# A nanobody against a Knr4/Smi1-like protein

The target was a Knr4/Smi1-like domain-containing protein from Bacillota.

Target sequence: MVIDMNNISWKRVKPLQNSIEEFEKEQGLTIPNVLKELIQLHNGGRPSPNIFSTLSGKEVEMKALLSYNKQDIENIYKVIGYFKEQFNGKLLPFATEPSGDYFCLNLNNLSIVYWEHETNEISEVAKYGDSAYASFGLRNDES

Starting nanobody, numbered sequentially along the chain: EVQLVESGGGLVQAGGSLRLSCVASGITDSDYVMAWYRQPPGNERDWVATISNRRTSYADSVKGRFTVSRDNAKNTLYLQMNSLEPEDTATYYCWDNKRLIWGQGTLVTVSS

All structures and binding changes described here were computed predictions, not experimental observations.

## The CDRs at target Leu16, Gln40 and Leu41

The first mutant carried L100D in CDR3, where the binder's leucine lay against target loop residues Leu16, Asn18 and Ser19. It was predicted to bind far less avidly than the starting nanobody, which remained the working design. No reliable complex emerged, perhaps because aspartate offered little nonpolar surface and its charge was costly to remove from water.

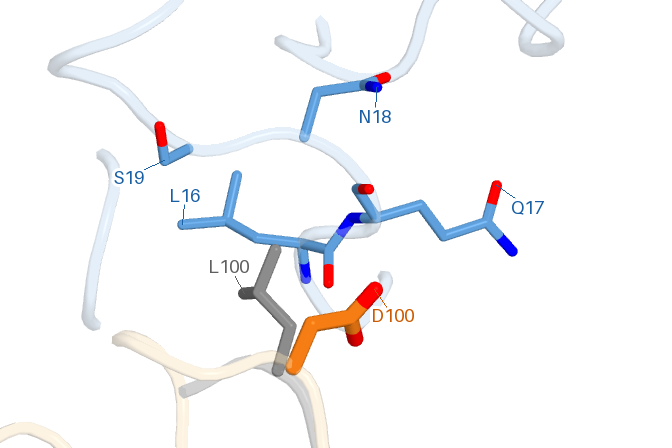
L100D is overlaid on the earlier pose, with the old side chain gray, the new one orange and target Leu16, Gln17, Asn18 and Ser19 blue. The close-ups each come from a single predicted structure, whose polar contacts are dashed; only those that persist from model to model count as bonds in the text.

S52G and R55K came together in CDR2. Binder Ser52 grazed target Glu37 and Leu41, while Arg55 formed a salt bridge with Glu37 and also met target Ile3, Met5, Leu41 and Arg139. Modelled binding was much weaker than that of the working design, with no dependable pose. Lysine kept the charge but lacked arginine's broad guanidinium group, and glycine may have loosened the loop; either could have been responsible.

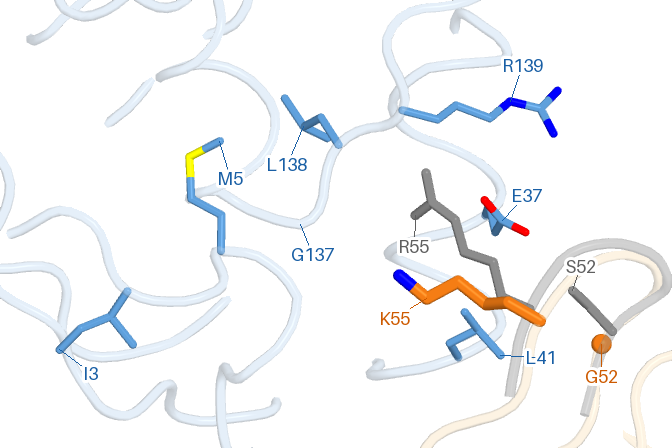
S52G and R55K are shown with target residues including Ile3, Met5, Glu37, Leu41 and Arg139.

V33K replaced the CDR1 valine that rested on Gln40 in a target helix. After this mutation, predicted affinity was far lower. The binder could not be placed with confidence, and a long, charged side chain probably suited the site poorly.

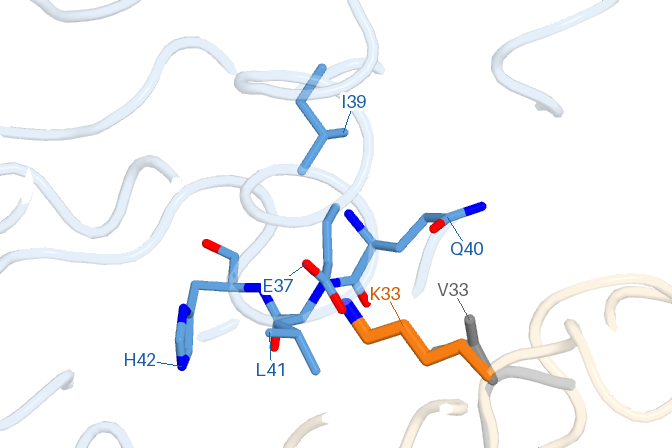
V33K is overlaid on the earlier pose near target Glu37, Gln40 and Leu41.

S52E altered the binder serine beside target Glu37 and Leu41, while W95F altered the CDR3 tryptophan covering target Pro15 and Leu16. This binder was expected to bind much less avidly than the working design. Its pose was uncertain. Repulsion between the new glutamate and target Glu37 was plausible, but could not be separated from the effect of the smaller ring.

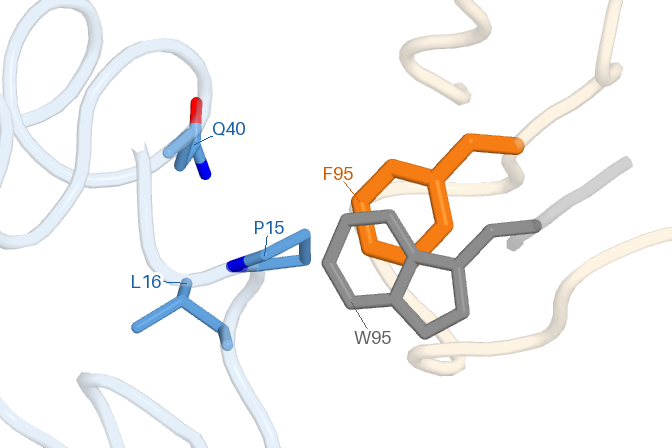
W95F is shown with target Pro15, Leu16 and Gln40.

T50F changed the CDR2 threonine that touched target Leu41. Computed binding for this mutant was far weaker than for the working design. No convincing arrangement was found, possibly because a phenyl ring needed more room than the target helix allowed.

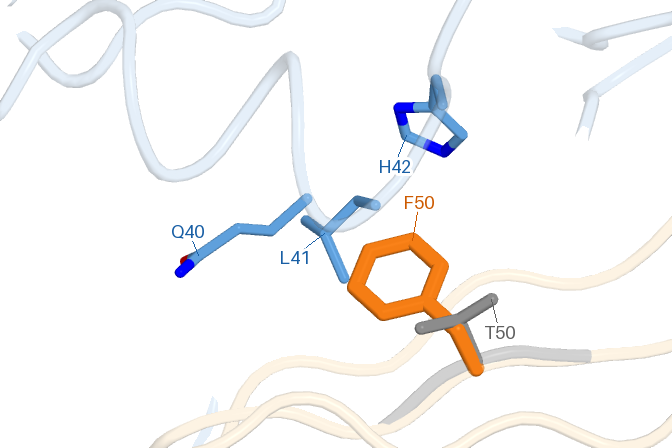
T50F is overlaid on the earlier pose beside target Gln40, Leu41 and His42.

S52F and R55F put aromatic rings at the CDR2 positions facing target Glu37 and Leu41. Predicted affinity fell, and the starting sequence stayed the working design. Binder Phe52 reached target Gln40, and Phe55 kept much of the arginine's packing but lost the salt bridge. Elsewhere, binder Tyr37 and Asn97 gained hydrogen bonds to the target backbone, while Leu100 lost contact with target Leu16 and Asn18. The losses apparently outweighed the gains.

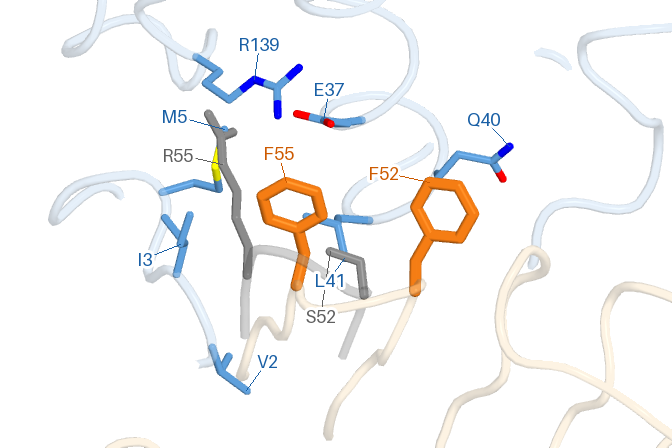
S52F and R55F are shown with target residues including Ile3, Glu37, Gln40, Leu41 and Arg139.

## CDR1 and CDR2 along the target's N-terminus and helix

T56V changed a CDR2 threonine that had no persistent target contact. The mutant was predicted to bind more avidly and became the working design. Binder Val56 settled against target Val2, and binder Thr50 gained a hydrogen bond to the backbone of target Leu41. Exchanging a hydroxyl for a methyl probably supplied a nonpolar contact with little change in shape.

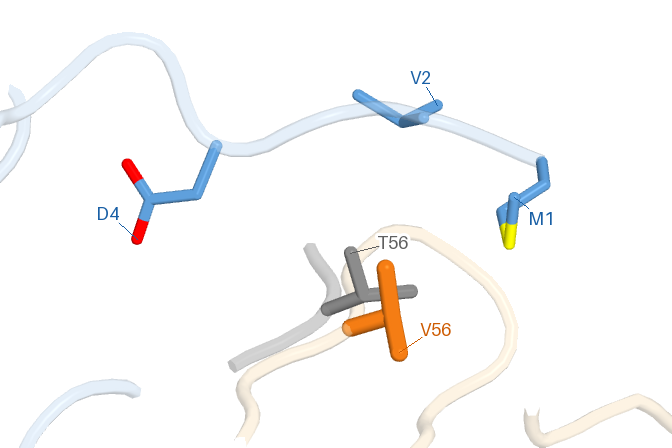
T56V is shown with target Met1, Val2 and Asp4.

V33L lengthened the CDR1 side chain that met target Gln40. Its modelled binding was far weaker than that of the working design, and no trustworthy pose resulted. Since leucine was uncharged, the result suggested that size and branching mattered here, beyond any penalty for lysine's charge.

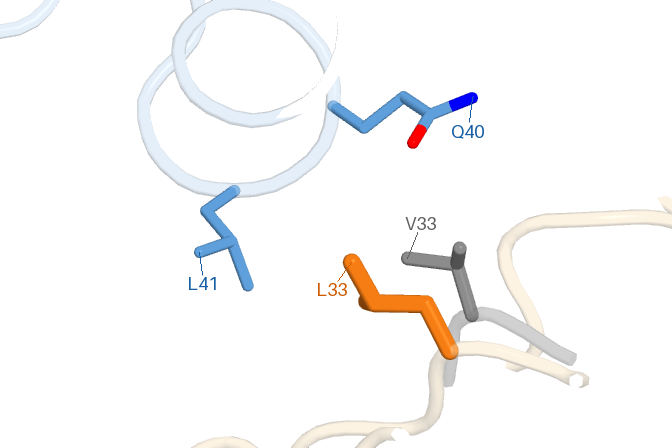
V33L is shown with target Gln40 and Leu41.

The next mutant combined S52T and R55I. In the working design, binder Ser52 had no lasting contact, while Arg55 touched target Leu41 and paired with Glu37 but lay near the like-charged Arg139. Predicted affinity rose, and both mutations were carried forward. Binder Thr52 now met target Leu41, Ile55 met Glu37 and Leu41, and binder Arg54 came against target Arg139. The two beta-branched residues may have covered Leu41 better. Relief of repulsion was a less certain explanation, since Arg54 now approached the same positive charge.

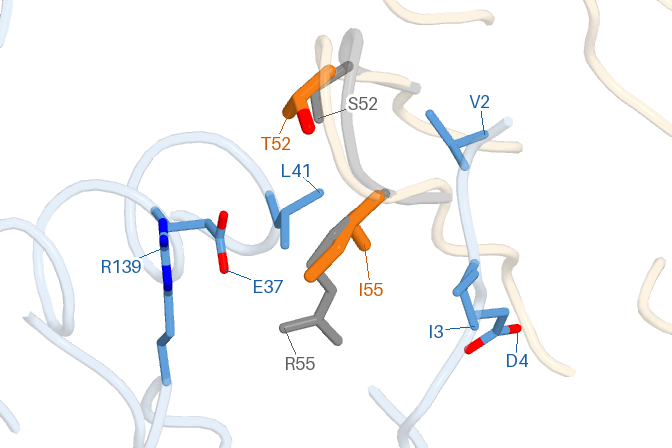
S52T and R55I are shown with target residues including Glu37, Leu41 and Arg139.

T50D introduced a carboxylate where the binder's threonine touched target Leu41. This binder was expected to bind far less avidly than the working design. It had no reliable pose, and burying a charge beside leucine was a likely cost. Together with T50F, this pointed to a need for a small, neutral residue.

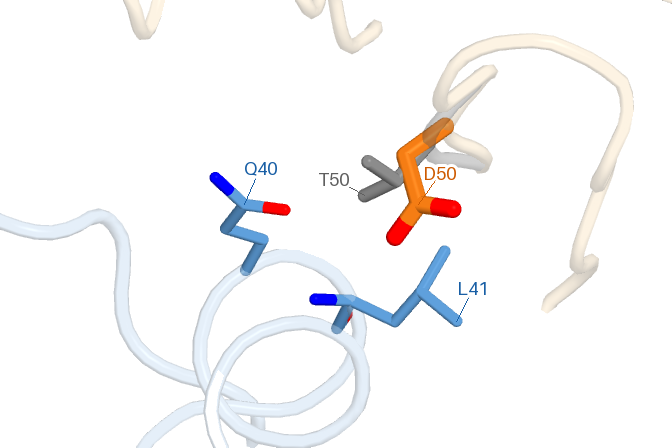
T50D is overlaid on the earlier pose beside target Gln40 and Leu41.

R54Y and Y58F were paired in CDR2. Binder Arg54 made a salt bridge with target Glu37, shared a backbone hydrogen bond with Ile3 and lay against Arg139; binder Tyr58 only brushed target Asp4. Computed binding was much weaker than that of the working design. Tyr54 scarcely reached target Ile3 and Arg139, and Phe58 held no steady contact, although binder Ile55 gained one with Arg139. Losing the polar links at position 54 was a plausible cause, though neither mutation was tested alone.

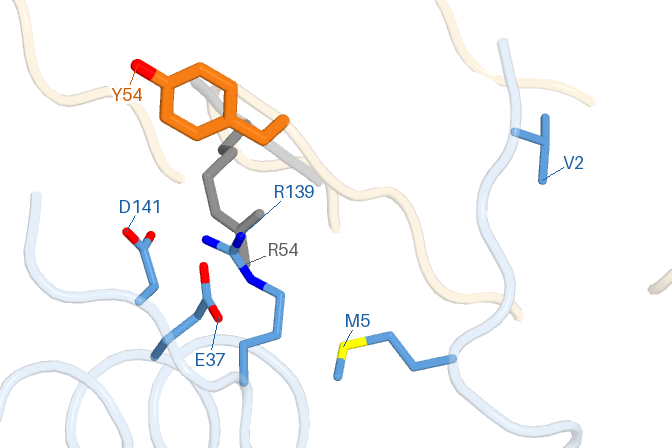
R54Y is shown with target residues including Glu37, Arg139 and Asp141.

## The target's Pro15 to Ser19 loop and neighbouring contacts

N97Q extended a CDR3 asparagine that lightly touched target Leu16 and Gln40. Predicted affinity was about the same, and the mutation was not kept. Binder Gln97 made fuller contact with both residues, and Leu100 reached target Gln17. The cost of ordering a longer side chain may have offset the added packing.

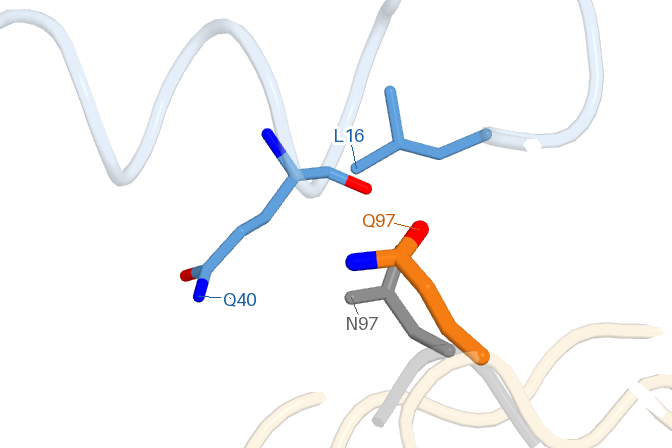
N97Q is shown with target Leu16 and Gln40.

V33I added one carbon to the binder valine on target Gln40. The mutant was predicted to bind less avidly than the working design. Ile33 still met Gln40, so the contacts did not explain the loss. The penalty was milder than with leucine or lysine, perhaps because isoleucine retained valine's beta branch.

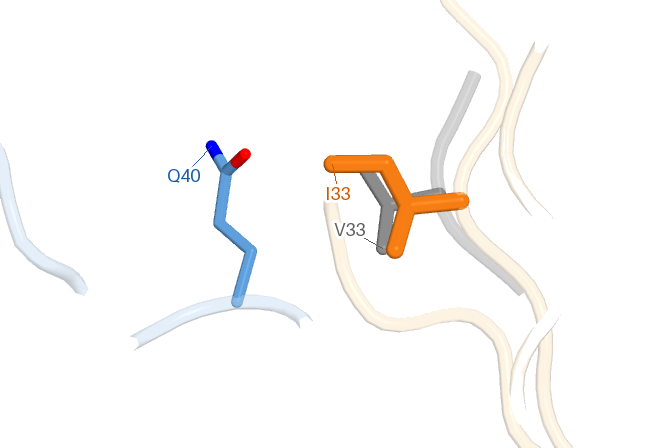
V33I is shown with target Gln40.

Y58S removed the CDR2 ring that skimmed target Asp4, while L100Y replaced the CDR3 leucine on target Leu16 and Asn18. Modelled binding of this pair was weaker than that of the working design. Binder Tyr100 spread across target Leu16 through Ser19, but Ser58 had no stable partner and binder Ile51 lost contact with target Val2. Tyr58 may have supported the shape of CDR2, or the ring at position 100 may have fitted poorly.

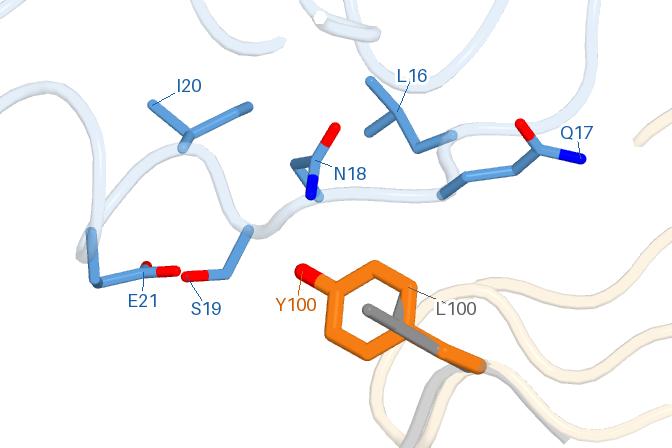
L100Y is shown with the target stretch from Leu16 to Glu21.

V56S changed the binder valine then touching target Val2 and Asp4, and W95L changed the tryptophan over target Pro15 and Leu16. Predicted affinity was higher, and this mutant became the working design. Ser56 only grazed its neighbours, Leu95 retained just Pro15, and binder Thr52 eased away from target Leu41. However, binder Asn97 gained a hydrogen bond to the backbone of target Leu16, and Leu100 reached target Gln17. The smaller residue at position 95 may have let CDR3 settle closer, although neither mutation could be credited alone.

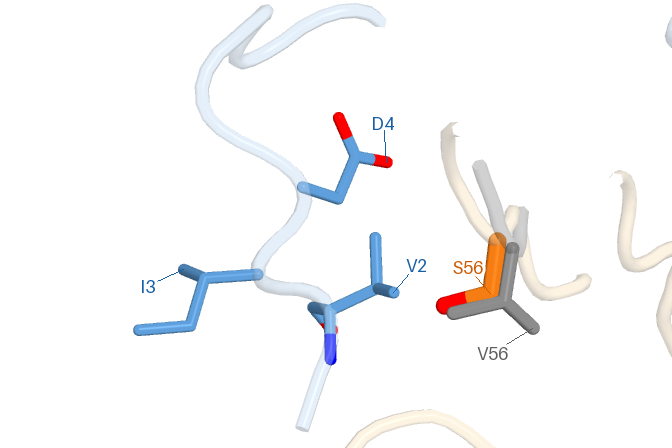
V56S is shown with target Val2, Ile3 and Asp4.

## CDR2 at target Glu37 and CDR3 at the loop

T52H replaced a binder threonine in slight contact with target Leu41, and L100I rearranged the side chain spanning target Leu16 through Ser19. The mutant was expected to bind less avidly than the working design. Ile100 kept the same partners and His52 met target Glu37 and Leu41, but binder Arg54 lost its salt bridge to Glu37 and its contact with target Arg139. The histidine may have displaced that arginine, though a cost from isoleucine could not be excluded.

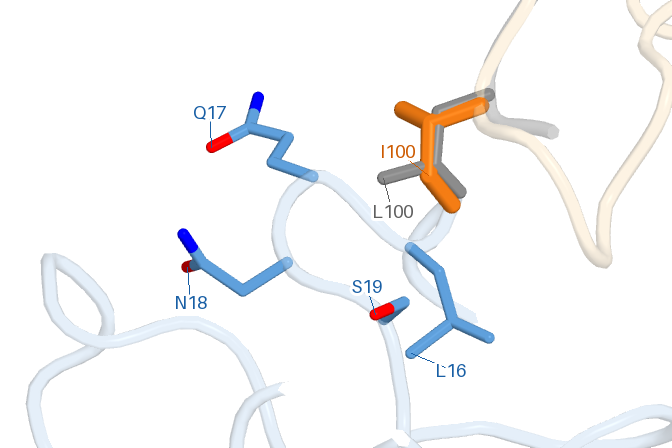
L100I is shown with target Leu16, Gln17, Asn18 and Ser19.

R54K changed the binder arginine that bridged to target Glu37 and Asp141, while L100F changed the leucine along target Leu16 through Ser19. Computed binding was weaker than that of the working design. Phe100 preserved the loop contacts, but Lys54 made neither salt bridge, and binder Asn97 lost a hydrogen bond to the backbone of target Gln40. Positive charge alone seemed insufficient at position 54, although the phenylalanine may also have contributed.

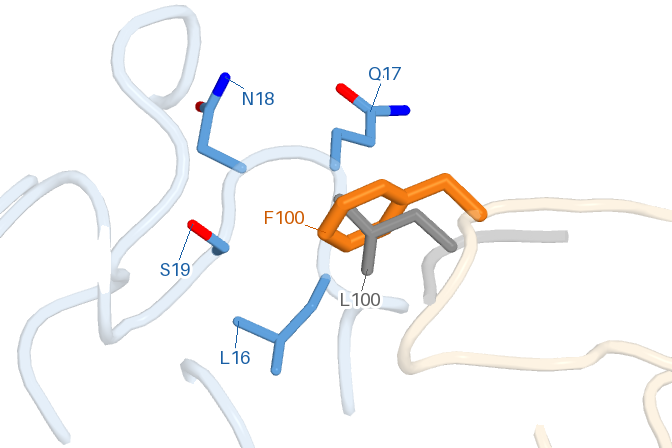
L100F is shown with target Leu16, Gln17, Asn18 and Ser19.

R54H alone replaced the same arginine, which lay near target Arg139 as well as its two acidic partners. Predicted affinity was essentially unchanged, and the working design kept arginine. His54 hydrogen-bonded to target Glu37 and rested against Arg139, while binder Thr52 gained a hydrogen bond to Glu37 and contact with target Leu41. These interactions, with less charge repulsion, probably compensated for the salt bridges.

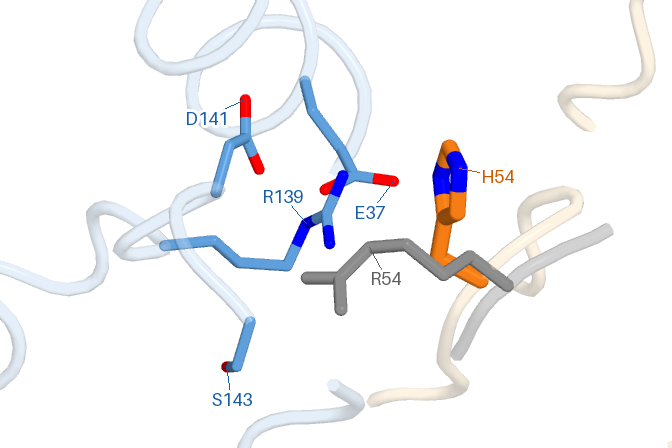
R54H is shown with target Glu37, Arg139, Asp141 and Ser143.

## The whole interface

The best design carried S52T, R55I, T56S and W95L, with position 56 having passed through valine. It was predicted to bind far more strongly than the starting nanobody, in a confidently modelled complex.

Final sequence: EVQLVESGGGLVQAGGSLRLSCVASGITDSDYVMAWYRQPPGNERDWVATITNRISSYADSVKGRFTVSRDNAKNTLYLQMNSLEPEDTATYYCLDNKRLIWGQGTLVTVSS

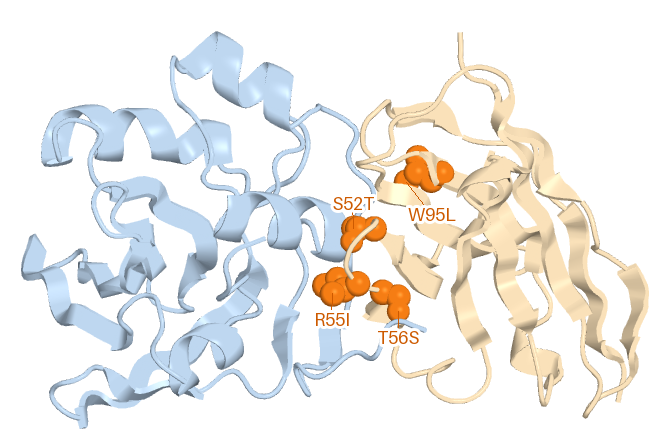
The final complex shows the target in pale blue and the binder in pale orange, with side chains that differ from the start as orange spheres.

At the target helix, the predictions favored compact, neutral binder residues: Val33 on target Gln40, and Thr50 and Ile55 on target Leu41, with binder Thr52 alongside. Binder position 54 appeared to need a polar link to target Glu37, which either arginine or histidine supplied. At position 56, valine improved on threonine but was dispensable when serine arrived with W95L.

Along the target loop, the favored arrangement placed binder Leu95 on Pro15, Asn97 in a hydrogen bond to the Leu16 backbone, and Leu100 across Leu16 through Ser19. The binder's framework added contacts that no mutant tested: Tyr37 and Trp102 on target Pro15, Trp47 on target Val13 and His42, and Asp60 hydrogen-bonded to target Ser9. Ser57 in CDR2, also untested, hydrogen-bonded to target His42.

The predictions argued against enlarging binder Val33, placing bulk or negative charge at position 50, and putting aspartate at position 100. Aromatic replacements at positions 52, 55 and 100 also fared poorly, though only in paired mutations. Overall, they favored modestly sized side chains that fitted closely and left the polar links to the target intact.